Side-chain swaps in a nanobody modelled against an Actinomadura MmcQ/YjbR family DNA-binding protein

Target, the MmcQ/YjbR family protein: MDEKETERRKARLTEICTGLPEATSEPSGHGPHIVYRARKKTFAWYIDNHHGDDRVALWVKVTLDEQEALVGSDPERFYRAPYMGQHGWVAVRLDLPDVDWEEITELVTESYRLLAPKRLVAQLPA

Starting nanobody (VHH): QVQLVESGGGMVQPGGSLRLSCAASGFTFSKHLMSWVRRAPGKGPEWVSVIGGRRGRTSYADSVEGRFTISRDNAKNTLYLQMNSLKPEDTALYYCARGFFRTPRRARYWGQGTQVTVSS

Computed backbone of the complex, before any changes:
Amino acid sequence: MDEKETERRKARLTEICTGLPEATSEPSGHGPHIVYRARKKTFAWYIDNHHGDDRVALWVKVTLDEQEALVGSDPERFYRAPYMGQHGWVAVRLDLPDVDWEEITELVTESYRLLAPKRLVAQLPA
Amino acid sequence: QVQLVESGGGMVQPGGSLRLSCAASGFTFSKHLMSWVRRAPGKGPEWVSVIGGRRGRTSYADSVEGRFTISRDNAKNTLYLQMNSLKPEDTALYYCARGFFRTPRRARYWGQGTQVTVSS
């Protein structure tokens, strides 16, 4: 995937994430990673080339049962997030030819519902 | 416009079998994960099974593994659930859904559901 498309996808993910109530983005670590938070609660990461894996991914929180089902049914797109997988974090590839941005929006929003303060979650559409 | 229409429900005795179908239209069926979700009387939605679009890999809830088989026919835009060795606890309204989420508000597209009733 070329660098222009990578930057477009990063920007689009950031727009989705920061469109949620009181969500912010900031650089994470020394690489081109981005962390997305609602107040003090991290609900997503944009991860580029984690430990040399040559992947671009979104990390989000799901339930453990959802993680197992996603990874089991579509392992080319979904994998357990390193170090965080036992806590329900799943990685979704953003570097494959077809990215389903409606699916990405749903995954980000549901991670936000699990982790953000209830007062902010109440501002989301039902 | 996305449409999902379930069919094939009915009444069966314990140990019986049913095959559910879901006719899909309004989207590129073969590119999407597809799920079966059920709602038993007085209970919230329960995920049953999911099938991948490209390779058709499957995953099942523990309560149905070994008894139910999800499949798809991408040429006919149809999702299936073969249900064998049915038990009274399988009684529920069964929904076809595009994508995978365990609750109705997270699945953006649902069918109307088809009723399965397992009783003596």
């Amino acid at each position: 995937m070329d660098e222009k498309e990578t930057e477009r996808r990063k920007a689009r993910l950031t727009e989705i994430c920061t469109g949620l109530p009181e969500a912010t983005s900031e650089p994470s670590g020394h690489g081109p990673h981005i962390v997305y938070r609602a107040r003090k609660k991290t609900f997503a990461w944009y991860i580029d080339n984690h430990h040399g894996d040559d992947r671009v991914a979104l990390w989000v929180k799901v339930t453990l049962d959802e993680q197992e089902a996603l990874v089991g049914s579509d392992p080319e797109r979904f994998y357990r997030a390193p170090y965080m997988g036992q806590h329900g974090w799943v990685a979704v590839r953003l570097d494959l030819p077809d990215v389903d941005w409606e699916e990405i929006t749903e995954l980000v929003t549901e991670s936000y519902r699990l982790l953000a303060p209830k007062r902010l979650v109440a501002q989301l559409p039902a | 416009q996305v449409q999902l229409v379930e069919s094939g429900g009915g009444m069966v005795q314990p140990g019986g079998s049913l095959r559910l179908s879901c006719a899909a239209s309004g989207f590129t069926f073969s590119k999407h994960l597809m799920s079966w979700v059920r709602r038993a009387p007085g209970k919230g939605p329960e995920w049953v099974s999911v099938i991948g679009g490209r390779r058709g890999r499957t995953s099942y809830a523990d309560s149905v593994e070994g008894r139910f088989t999800i499949s798809r026919d991408n040429a006919k835009n149809t999702l299936y659930l073969q249900m064998n060795s049915l038990k009274p606890e399988d009684t529920a309204l069964y929904y076809c859904a595009r994508g995978f989420f365990r609750t109705p508000r997270r699945a953006r597209y649902w069918g109307q559901g088809t009723q399965v009733t397992v009783s003596s």

The site was largely helical and acidic. Binder CDR2 lay against target Ala69, Ser73, Pro75 and Glu76, while CDR3 met target Leu70 and the carboxylates of Glu66, Glu102, Glu106 and Glu110. Numbering is sequential along each chain and follows no antibody scheme.

All structures were predicted, and each effect reflects a computed score of the interface, not a measurement. Each mutant was compared with its parent, the best design up to that point.

1. With F101E and R105Y, predicted affinity fell. Binder Phe101 had rested on target Glu106, and binder Arg105 on target Ala126, near the like-charged Arg113. The mutant could not be placed reliably, but repulsion between the new glutamate and the acidic site was a plausible cause.

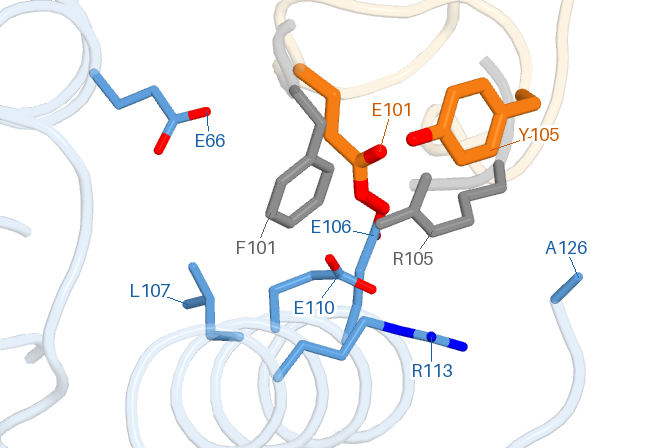
F101E and R105Y near target Glu106, Glu110, Arg113 and Ala126, with old side chains in gray, new ones in orange and target residues in blue. Each close-up shows one of several predicted models, with close polar atoms joined by dashes; only those that persist from model to model count as bonds in the text.

2. R55K with R105Y was expected to reduce affinity. Binder Arg55 had formed a salt bridge with target Glu76, and no dependable model showed whether lysine kept it. R105Y was shared with mutant 1 but was not tested alone, so its part remained uncertain.

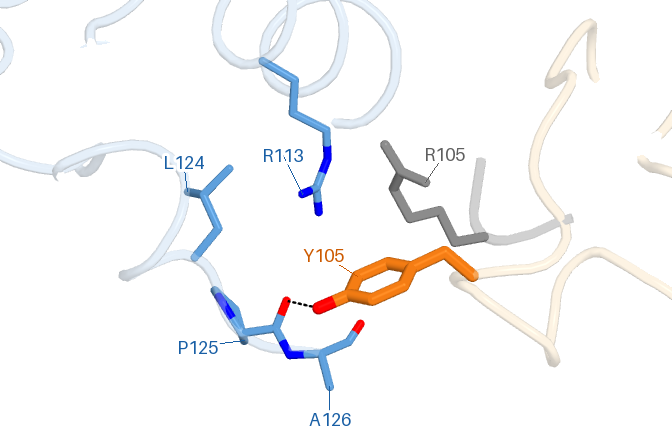
R105Y beside target Arg113, Leu124, Pro125 and Ala126.

3. R57H, R102L, P104R and R108G together raised predicted affinity greatly, and this mutant became the parent. The nanobody shifted, with its His57 still against target Ser73 and Pro75. Binder Leu102 added a backbone hydrogen bond to target Glu66. Where proline had made no stable contact, binder Arg104 formed salt bridges with target Glu66 and Glu110 and touched Leu114. The bridges from binder Arg108 to target Glu102 and Glu106 disappeared, but binder Arg98 now reached both. Better placement of positive charge may have contributed.

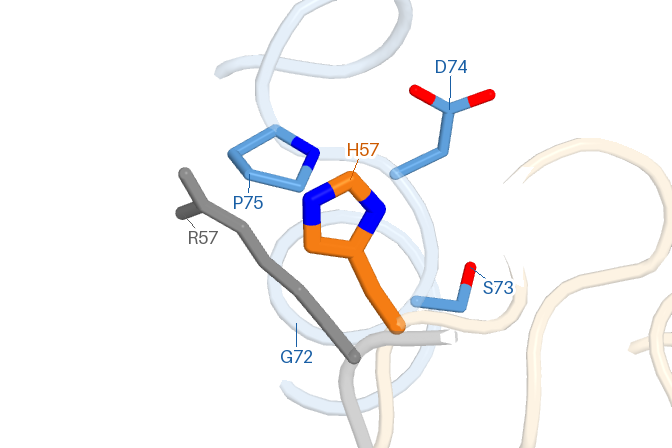
R57H beside target Gly72, Ser73, Asp74 and Pro75.

4. H32K and F101L were expected to enhance affinity and were carried forward. Binder His32 had only grazed target Glu102, whereas Lys32, longer and more reliably charged, formed salt bridges with target Asp100 and Glu102. Binder Leu101 lay against target Glu110, as the parent's phenylalanine had. The new charge pairs offered a possible explanation, although the swaps were not separated.

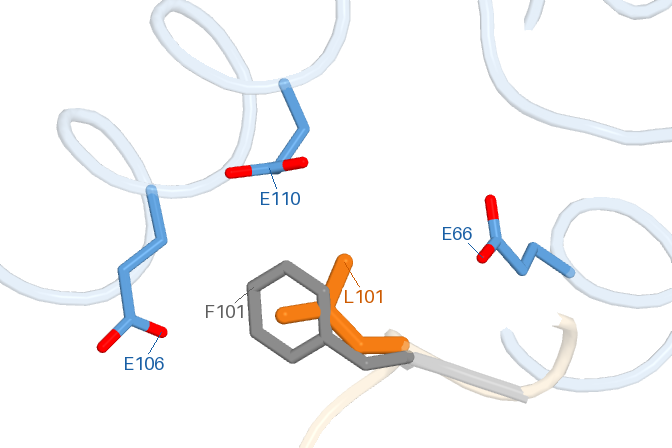
F101L among target Glu66, Glu106 and Glu110.

5. The S59Q, T103S mutant was far inferior by the score. Binder Gln59 kept serine's contact with target Gly72, reached Ala69 and hydrogen-bonded to Glu68. However, binder Ser103 lost threonine's packing on target Thr63 and its hydrogen bond to Glu66, and the backbone bond between binder Leu102 and target Glu66 also went. Loosening of CDR3 may have outweighed the added contacts.

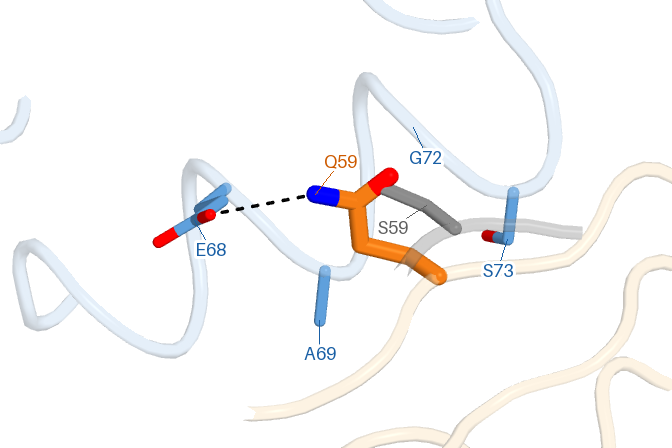
S59Q beside target Glu68, Ala69, Gly72 and Ser73.

6. After G52H and F100Y, predicted affinity fell sharply. Binder His52 gained a hydrogen bond to target Asp74, where glycine had merely brushed Ser73. Binder Tyr100 kept phenylalanine's contacts with target Glu66, Leu70 and Leu107 but lost Val62, Glu106 and Glu110. The hydroxyl may have suited this partly nonpolar surface poorly, or the bulk of binder His52 may have disturbed CDR2.

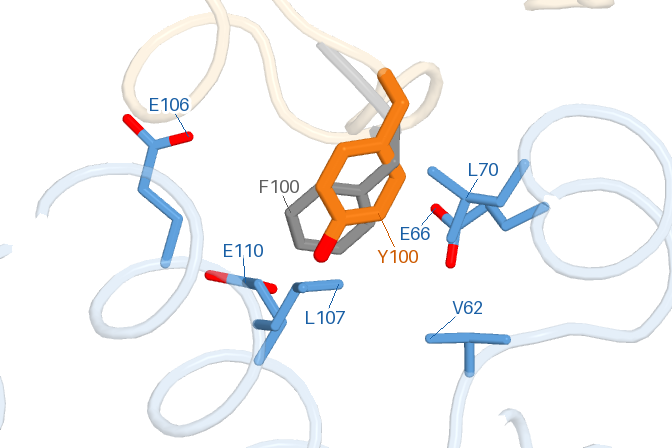
F100Y among target Val62, Glu66, Leu70, Glu106, Leu107 and Glu110.

7. L33T with H57N left predicted affinity essentially unchanged, and the parent was retained. Binder position 33 made only marginal contact as either leucine or threonine. Binder Asn57 kept histidine's contact with target Ser73 but not Pro75, suggesting that the latter mattered little here.

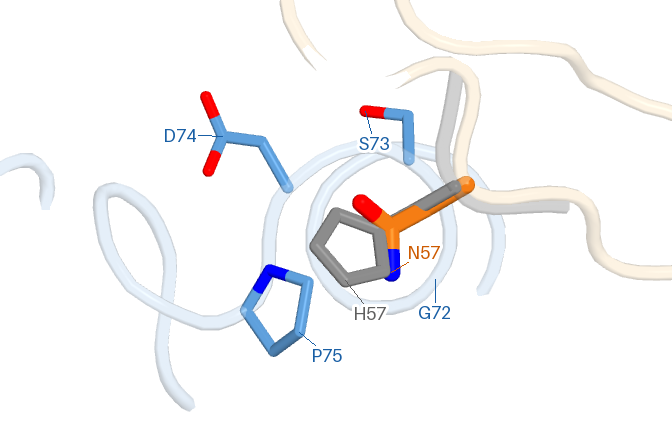
H57N near target Ser73 and Pro75.

8. The L33I, F100V mutant was expected to be a stronger binder and became the parent. Binder Ile33 settled against target Ser73 and Phe78, replacing leucine's glancing contacts. Binder Val100 exchanged the broad footprint of phenylalanine for target Ala69 and Leu70 alone. The two beta-branched side chains may have fitted this nonpolar patch more snugly.

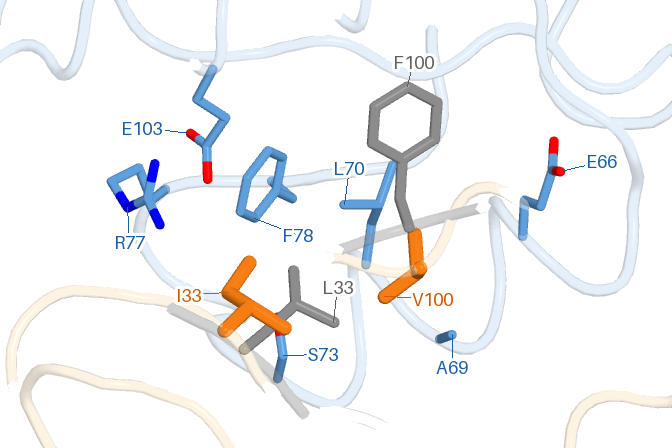
F100V and L33I with target Ala69, Leu70, Ser73 and Phe78.

9. I33M and R98G were expected to reduce affinity greatly. Binder Met33 still met target Phe78 but traded Ser73 for Leu70. Glycine at binder position 98 removed the salt bridges to target Glu102 and Glu106. The nanobody moved, and its Leu102 lost the backbone bond to target Glu66, consistent with an anchoring role for binder Arg98.

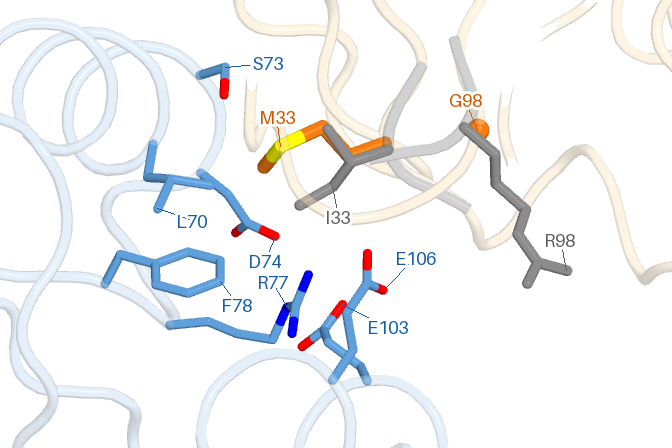
I33M and R98G with target Leu70, Ser73, Phe78 and Glu106.

10. With R106H and A107G, predicted affinity rose, and both swaps were kept. Binder Arg106 had hydrogen-bonded to the backbone of target Ala126, whereas neither new residue made a lasting contact. Binder Leu101 gained contact with target Glu66, and binder Arg104 lost its bridge to target Glu110. These contacts did not readily explain the gain.

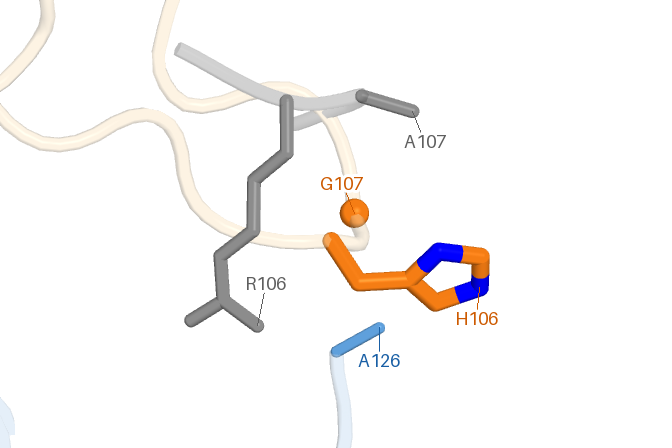
R106H and A107G with target Ala126, the old binder superimposed on the new pose.

11. The I33L, L101F mutant was inferior by the score. Binder Leu33 retained target Phe78 but lost isoleucine's contact with Ser73. Binder Phe101 stayed on target Glu106 and Glu110 while exchanging Glu66 for Leu107, and binder Thr103 lost the hydrogen bond it now made to target Glu110 in the parent. Both swaps preserved hydrophobicity, so shape was probably responsible.

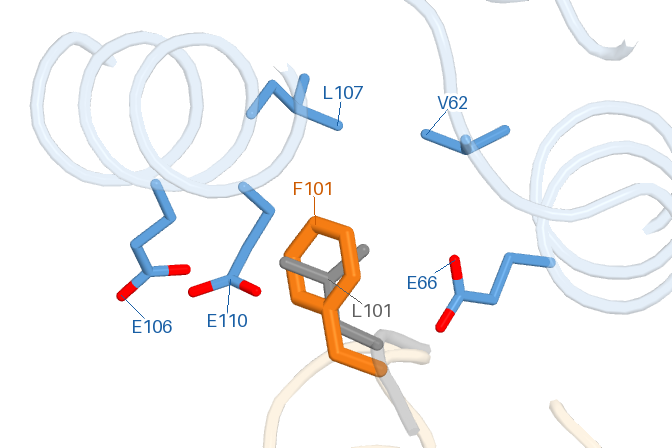
L101F among target Glu66, Glu106, Leu107 and Glu110.

12. Combining I33L, H57F, T103S and R105S lowered predicted affinity. Binder Leu33 again lost target Ser73. Binder Phe57 and Ser103 preserved their predecessors' contacts, and binder position 105 had no stable partner before or after. Poorer packing at position 33 was a candidate cause, and a regained bridge from binder Arg55 to target Glu76 evidently did not compensate.

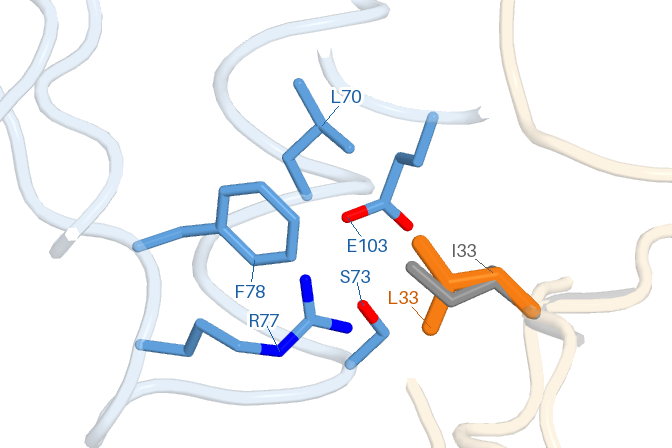
I33L near target Leu70, Ser73 and Phe78.

13. The mutant carrying K32H, H57F, L101Y and T103K was expected to be a much weaker binder. Its position on the target was too uncertain for contacts to be assigned. It lacked binder Lys32, which had paired with target Asp100 and Glu102, and binder Thr103, which had hydrogen-bonded to target Glu110; either loss could have contributed.

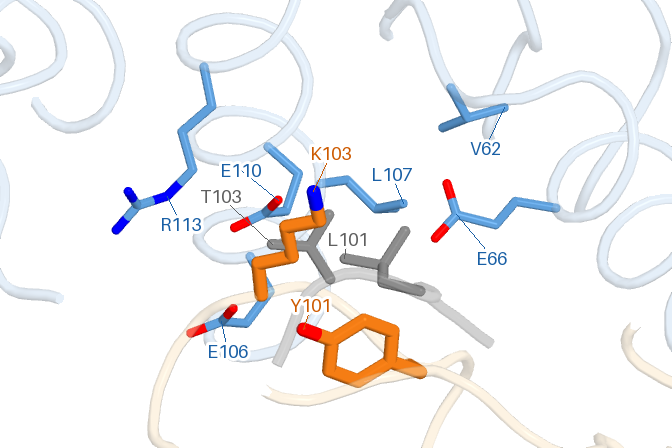
L101Y and T103K near target Glu66, Glu106, Glu110 and Arg113.

14. With I33L, H57Y, V100L and L102P, predicted affinity fell. In a shifted pose, binder Leu100 left target Ala69 and reached Phe78, Glu103 and Leu107, while binder Leu33 made only faint contact and Tyr57 kept histidine's partners. Binder Pro102 lost both the packing and the backbone bond to target Glu66. Proline restricts the backbone and has no amide hydrogen, which may explain that loss.

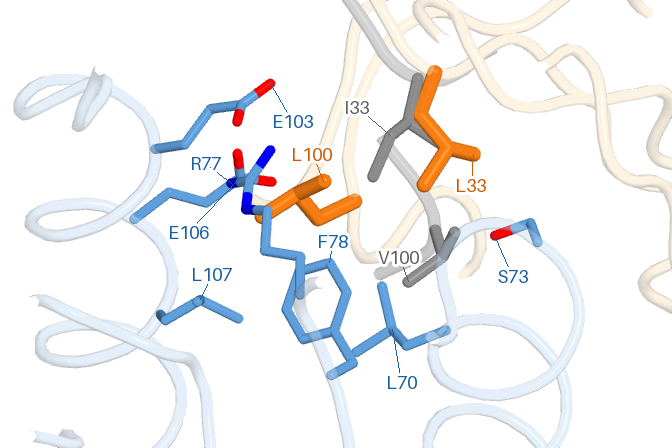
V100L and I33L with target Leu70, Ser73, Phe78, Glu103 and Leu107.

15. R98L, L101Y, L102G and Y109I gave a mutant far inferior by the score. Binder Tyr101 kept leucine's partners, but the other three positions disengaged. The binder thus lost the Arg98 bridges to target Glu102 and Glu106, the Leu102 contacts with target Glu66, and the Tyr109 hydrogen bond to target Glu106. Renewed bridges from binder Arg104 to target Glu66 and Glu110 apparently could not replace them.

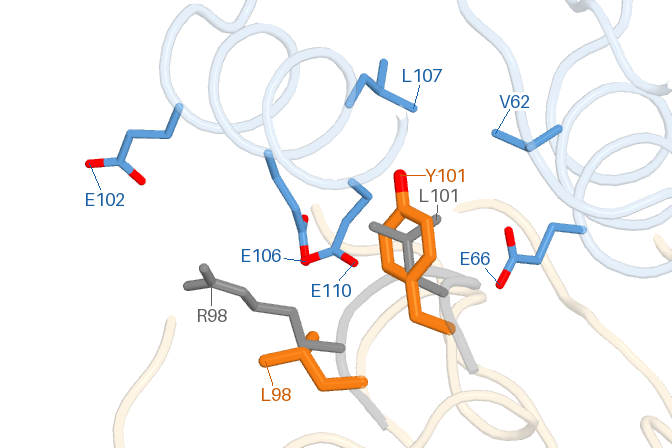
L101Y and R98L with target Glu66, Glu102, Glu106 and Glu110.

The best design overall was mutant 10, which accumulated the swaps of mutants 3, 4, 8 and 10. Its interface was modelled with confidence, and its predicted affinity was far above that of the starting nanobody.

Final nanobody: QVQLVESGGGMVQPGGSLRLSCAASGFTFSKKIMSWVRRAPGKGPEWVSVIGGRRGHTSYADSVEGRFTISRDNAKNTLYLQMNSLKPEDTALYYCARGVLLTRRHGGYWGQGTQVTVSS

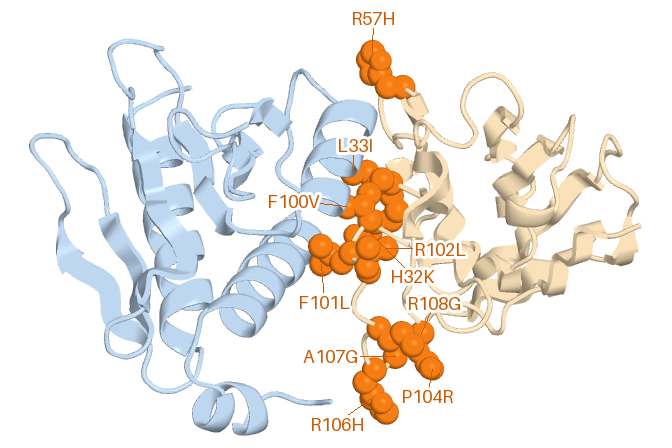
The final complex, with the target in pale blue, the binder in pale orange and side chains differing from the start as orange spheres.

The predictions favored compact hydrophobic packing flanked by well-placed positive charge, although every mutant combined swaps and individual preferences remain inferences. Binder Lys32 and Arg98 supplied long cationic side chains for target Asp100, Glu102 and Glu106, while the beta-branched binder Ile33 and Val100 covered target Ala69, Leu70, Ser73 and Phe78. Binder Leu101 and Leu102 provided aliphatic packing against the glutamates. Hydrogen bonds ran from binder Leu102 (through the backbone), Thr103 and Tyr109 to target Glu66, Glu110 and Glu106, respectively. Binder Trp47, Val50, His57 and Ser59 lined the target stretch from Ala69 to Pro75.

The predictions disfavored mutants that removed binder Arg98 or Lys32, replaced Ile33 or Thr103, enlarged position 100, put glutamate or an aromatic ring at 101, or put proline or glycine at 102. Extra contacts elsewhere did not make up for disturbing these positions.